The target is a bacterial putative enzyme related to lactoylglutathione lyase.

Target sequence: MSTPHVQRVSFVLAVHDLPRSTAYWRDVLGWELGFEDSGNWSFMFRDSVGVHLGECKDAIAPADLGDHSYFAYVVMDDLDAYHAEIAAKGAEIIAAPADKPWRMREMPVRTVDGHRIMFAQELG

Starting minibinder sequence: DVKLSKRAENIKLNLLDQVRFYASELGIDYNIDMDVSKEGDIVTFTITLTDPETGDTKTFTVKVEDN

This is the structural model for those sequences.
């Protein structure tokens, strides 16, 4: 019997205004739209990572989930280039990219919906 | 038979997972077919969902640069 291993992950997020959230992920964060079901779902992707945006007008707002409520830690190969891209497009960058003692460069971002995501790069 | 980079293969798998999740949320056992074509550096994924009970179809097309 072989040991089970994870193959892929996608994140599923509830949003209050699906068209607004879809446009933000595409136009501000630079993710791609796979497909959508208007008024219900938008399926965003970047490389191997998926984000499913589900419209739920009565969901608890992410601001009410406390300080440690990041939904993902996303490691990429050129964080400074990504920072420049999304900053130019109006992203809310909670803190500028900074090197950490654990040999990662990190940039916390808040989406238009209030979801928090950490983008990072290994320093080697 | 189209040769894809590792990045494009990951995008292909991601798109398939998205339509599978969607089908599961709707409770419809869609037949899912994907066609992949490449012209120059542009890869086109065409996904067709067919409801086996009604014959109704939905088609989505995604183009990515793969160079």

Every structure and outcome described here is a computational prediction, not an experimental measurement.

The first candidate, with R7E and L13P, is predicted to fall far short of the starting design, which remains the incumbent. Binder R7 originally forms a salt bridge with target D47, and binder L13 rests against target R8. The candidate cannot be placed reliably, so charge repulsion and a proline-disrupted helix are both plausible causes.

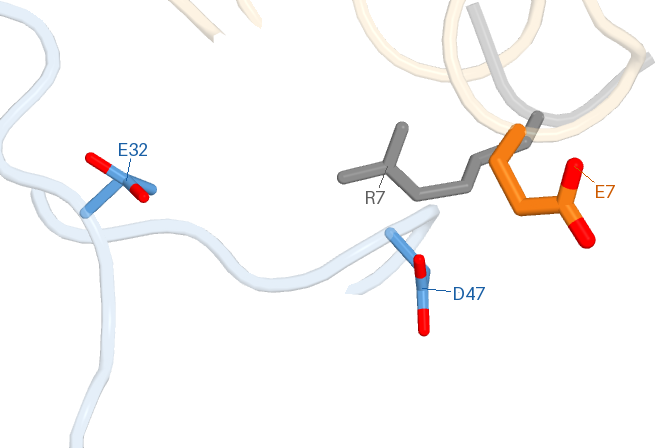
R7E beside target E32 and D47, with the old side chain in gray, the new one in orange and target residues in blue. The close-ups each come from a single predicted structure, whose polar contacts are dashed; some don't hold up in repeat predictions, and the text doesn't count them.

For the variant with R20I and F21I, predicted binding deteriorates sharply. The swaps remove a positive charge near target R8, but also the ring that lies against target V12, W41, F43 and H52. No dependable complex emerges; losing that aromatic packing is a likely, though unisolated, explanation.

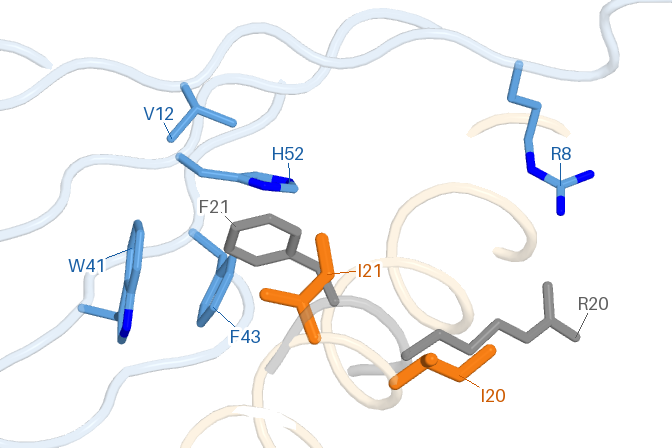
F21I and R20I with target R8, V12, W41, F43 and H52.

With V64L, the modelled interaction is essentially undisturbed, and the incumbent stays. Valine in the binder's third strand touches target F45, whereas leucine finds no lasting partner. Binder N14 also loses its hydrogen bond to the target's D47 backbone, suggesting that neither contact is indispensable.

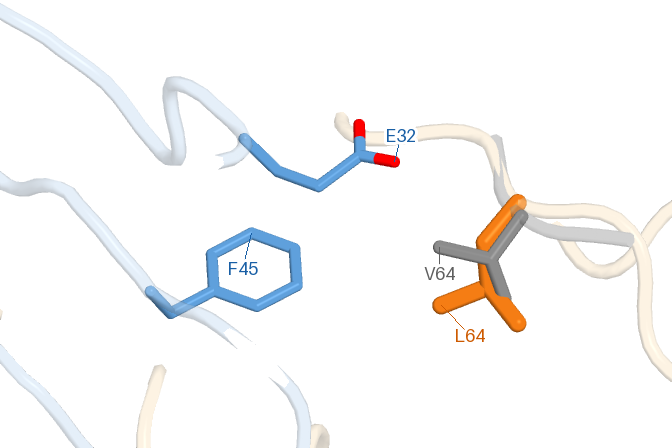
V64L near target E32 and F45.

The binder bearing Q18N is expected to engage the target less tightly than the incumbent does. From the binder's helix, glutamine meets target F35, F43 and H52 and hydrogen-bonds to the M44 backbone. Asparagine keeps F43 and bonds to H52 but gives up the rest, while binder N14 loses its bond to target D47. Poorer packing may be responsible.

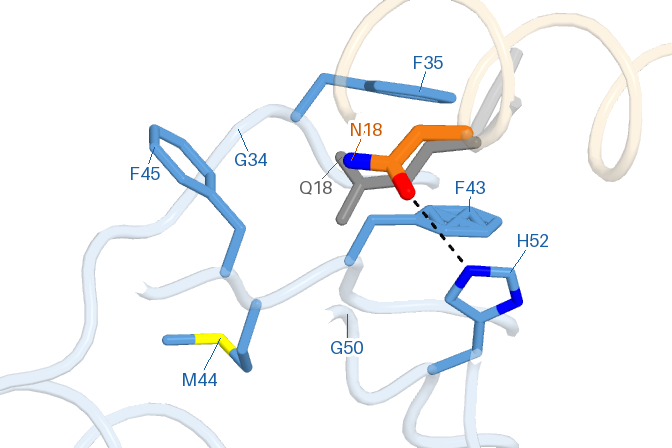
Q18N among target F35, F43, M44 and H52.

The binder with N14D underperforms the incumbent in the prediction. Asparagine hydrogen-bonds to the backbone of target D47 and V49; aspartate turns to target S10 instead. A carboxylate cannot donate hydrogen bonds as an amide does, and its charge may be unwelcome near target D47.

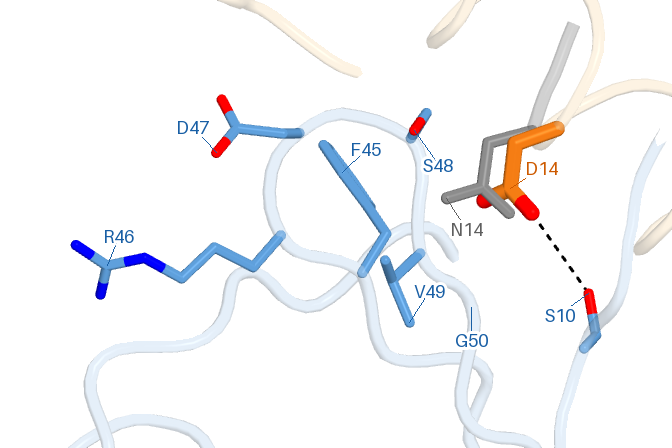
N14D with target S10, D47 and V49.

For the candidate combining Y22N and V62T, modelled binding deteriorates. Binder N22 keeps tyrosine's contacts with target F35, D37 and F43, including the hydrogen bond to D37. Binder T62 still touches target F45 and trades packing against G34 for a bond to its backbone, while binder N14 loses its bond to target D47. The largely preserved contacts explain little, although less nonpolar surface may be buried.

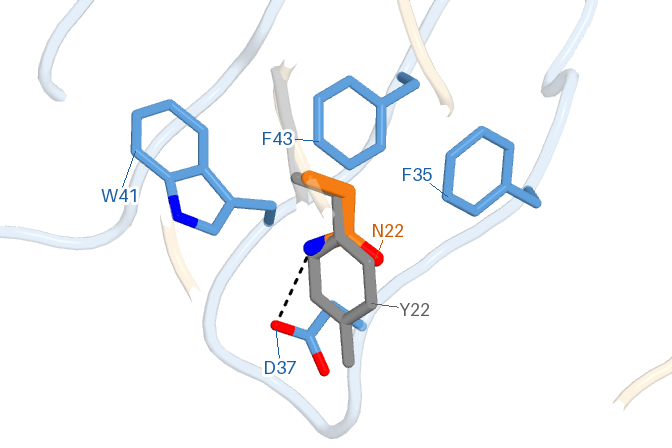
Y22N beside target F35, D37, W41 and F43.

Due to D17Q, the computed interaction is undermined. Aspartate in the binder's helix forms a salt bridge with target R8, whereas neutral glutamine hydrogen-bonds to target S10. Binder N14 also loses its bond to target D47. Although binder R20 no longer lies near the like-charged R8, that relief apparently does not repay the lost ion pair.

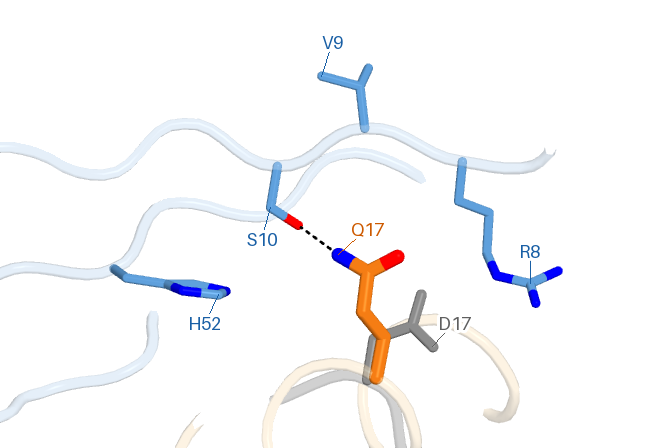
D17Q with target R8, V9, S10 and H52.

The binder bearing L13D and Y22M is predicted to engage the target far less tightly than the incumbent does. It gives up the leucine against target R8 and the tyrosine that spans target F35 and F43 and bonds to D37. Aspartate favors helices poorly and methionine lacks both ring and hydroxyl, but no reliable structure shows what either does here.

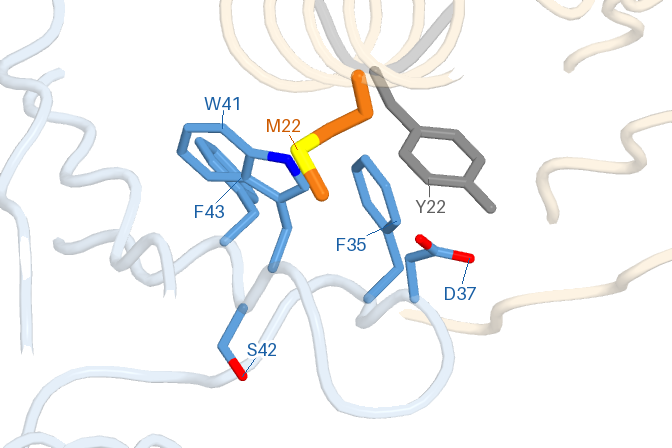
Y22M near target F35, D37, W41 and F43.

The binder with Q18S is predicted to outbind the incumbent and replaces it. Serine retains glutamine's packing against target F35 and F43 and hydrogen-bonds to H52 instead of the M44 backbone. Asparagine also bonds to H52 but loses F35, so having both contacts may be what counts. The gain comes even though binder N14 loses its bonds to the target backbone.

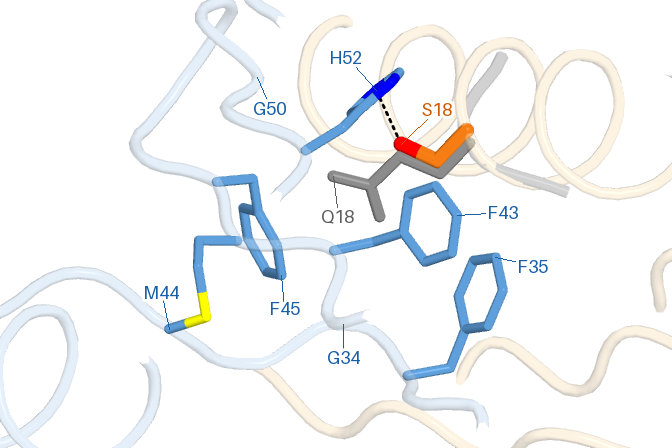
Q18S among target F35, F43, M44 and H52.

For the variant adding F60D and V64T, computed binding weakens. On the binder's third strand, aspartate replaces phenylalanine against target F35, and threonine leaves target F45 to graze E32. Binder K58 gains a hydrogen bond to the target's E36 backbone, but binder S18 loses target F35 and H52. Polar side chains plausibly suit this aromatic surface poorly, though neither swap is tested alone.

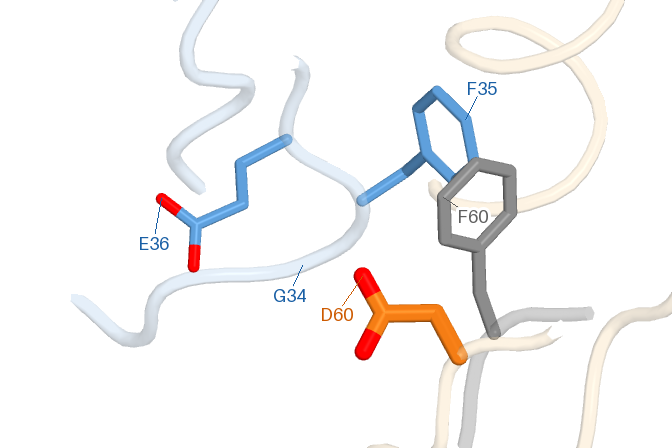
F60D beside target G34, F35 and E36.

Due to L26M and E65P, the predicted interaction is reinforced, and both swaps pass into the incumbent. In the binder's helix, leucine only brushes target N40, and methionine brushes D37 as well. Binder position 65, in the third strand, has no persistent contact before or after. The contacts do not explain the gain.

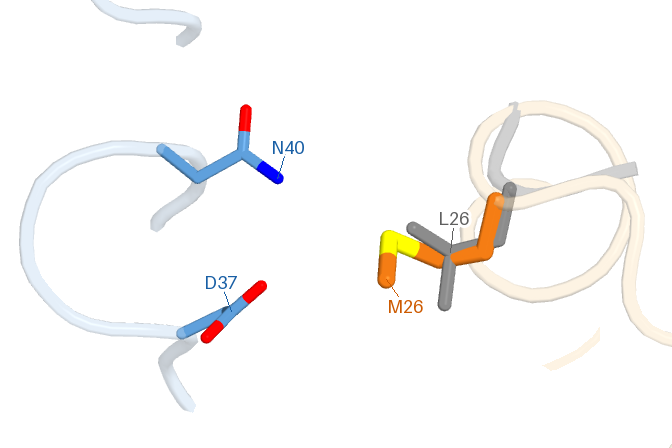
L26M near target D37 and N40.

The binder bearing L15M is modelled to engage the target less tightly than the incumbent does. Leucine sits against target F45, whereas methionine merely skims target F35. The branched side chain probably fills this hydrophobic spot better than the flexible, linear one.

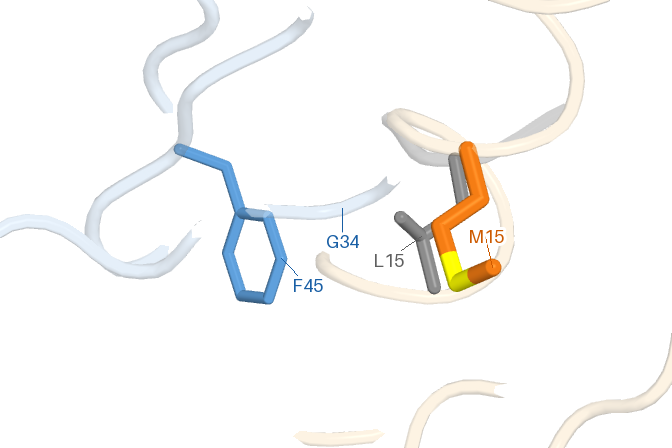
L15M with target G34 and F45.

The binder with D17Q, now made on the updated incumbent, is predicted to underperform it by a wide margin. This time glutamine stays against target R8 and hydrogen-bonds to it, and binder R20 again ceases to neighbor that arginine. Losses in both backgrounds suggest that a neutral hydrogen bond cannot replace aspartate's salt bridge.

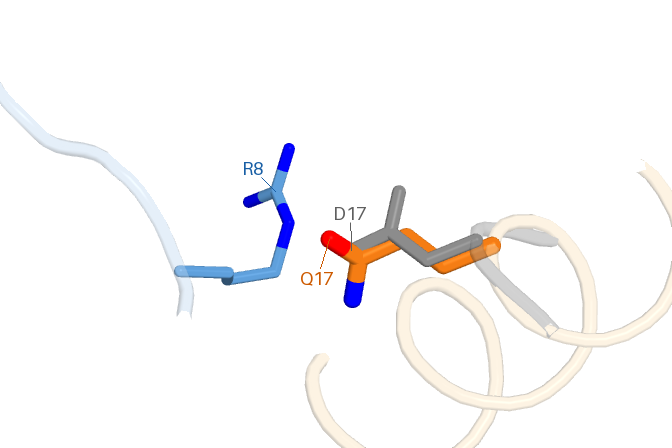
D17Q beside target R8.

For the R7M variant, binding is expected to deteriorate. Methionine lies against target D47 but cannot reproduce arginine's salt bridge to it. Because this swap is made alone, it points more directly than the first candidate to the value of positive charge here.

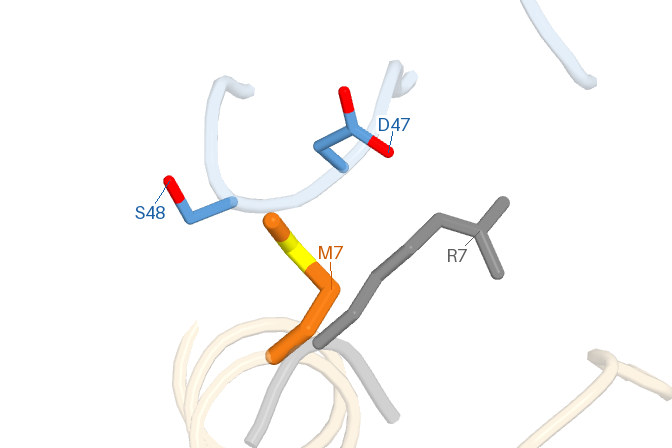
R7M near target D47 and S48.

Due to N10G and N14V, the modelled interaction is reinforced, and this candidate becomes the incumbent. Binder N10 rests on target S48, while glycine only grazes D47 and S48. Binder N14, by now just loosely touching the target, gives way to a valine that settles against target S48 and V49. Replacing an underused amide with nonpolar packing may help, and would fit the poorer result with charged aspartate, but the contributions of the two swaps cannot be separated.

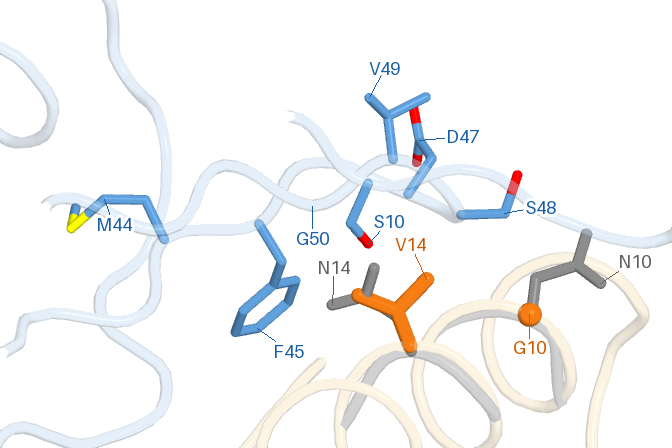
N14V and N10G with target D47, S48 and V49.

The binder bearing D66P and N67D is predicted to engage the target less tightly than the incumbent does, and neither swap is kept. These terminal loop positions hold no stable contact in either form, but binder V64 loses target F45. The effect may be indirect, although V64L loses the same contact without evident cost.

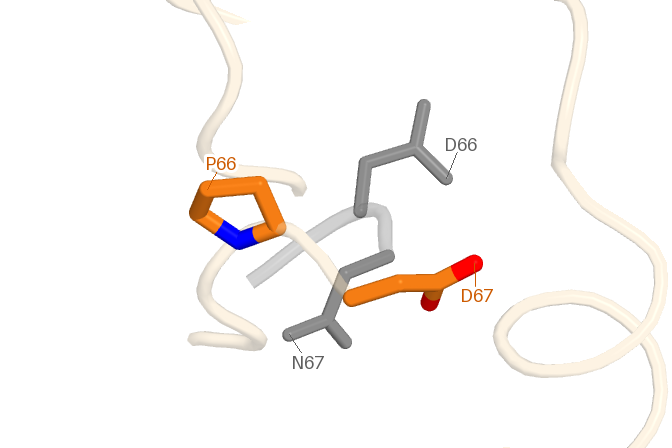
D66P and N67D, with no target residue close enough to be drawn.

The best design overall therefore carries N10G, N14V, Q18S, L26M and E65P. It is predicted to bind far better than the starting design, through a confidently modelled interface.

Final sequence: DVKLSKRAEGIKLVLLDSVRFYASEMGIDYNIDMDVSKEGDIVTFTITLTDPETGDTKTFTVKVPDN

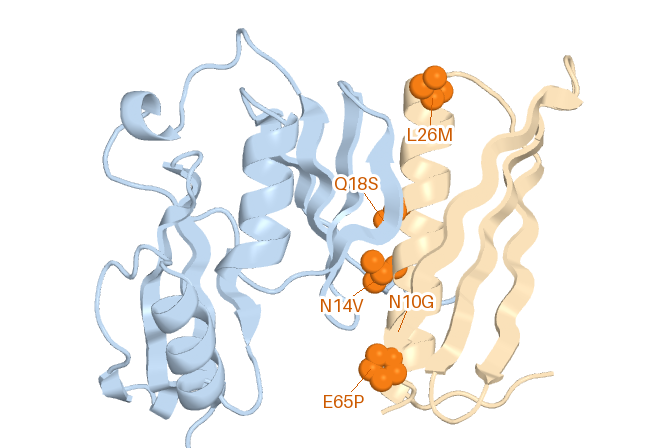
The final complex, with the target in pale blue, the binder in pale orange and side chains that differ from the start as orange spheres.

The predictions favor a binder that covers the target's aromatic strands and pairs with the charges on its loops. Binder R7 supplies a positive charge for target D47, and binder D17 a negative one for target R8. The binder's aromatic F21 and Y22 together cover target V12, F35, W41, F43 and H52, while its nonpolar I11, L15, V19, F60, V62 and V64 lie over target F35 and F45. Binder position 18 does best with a small serine that bonds to target H52 while keeping F35 and F43. Valine at binder position 14 is favored alongside G10, and M26 alongside P65, though only as pairs. The predictions argue against neutralizing either salt bridge, or placing aspartate at binder position 14, methionine at 15 or asparagine at 18. Less certainly, since the evidence comes from combined swaps, they also disfavor proline or aspartate at 13, removing the binder's interface rings and making its contacting strand polar.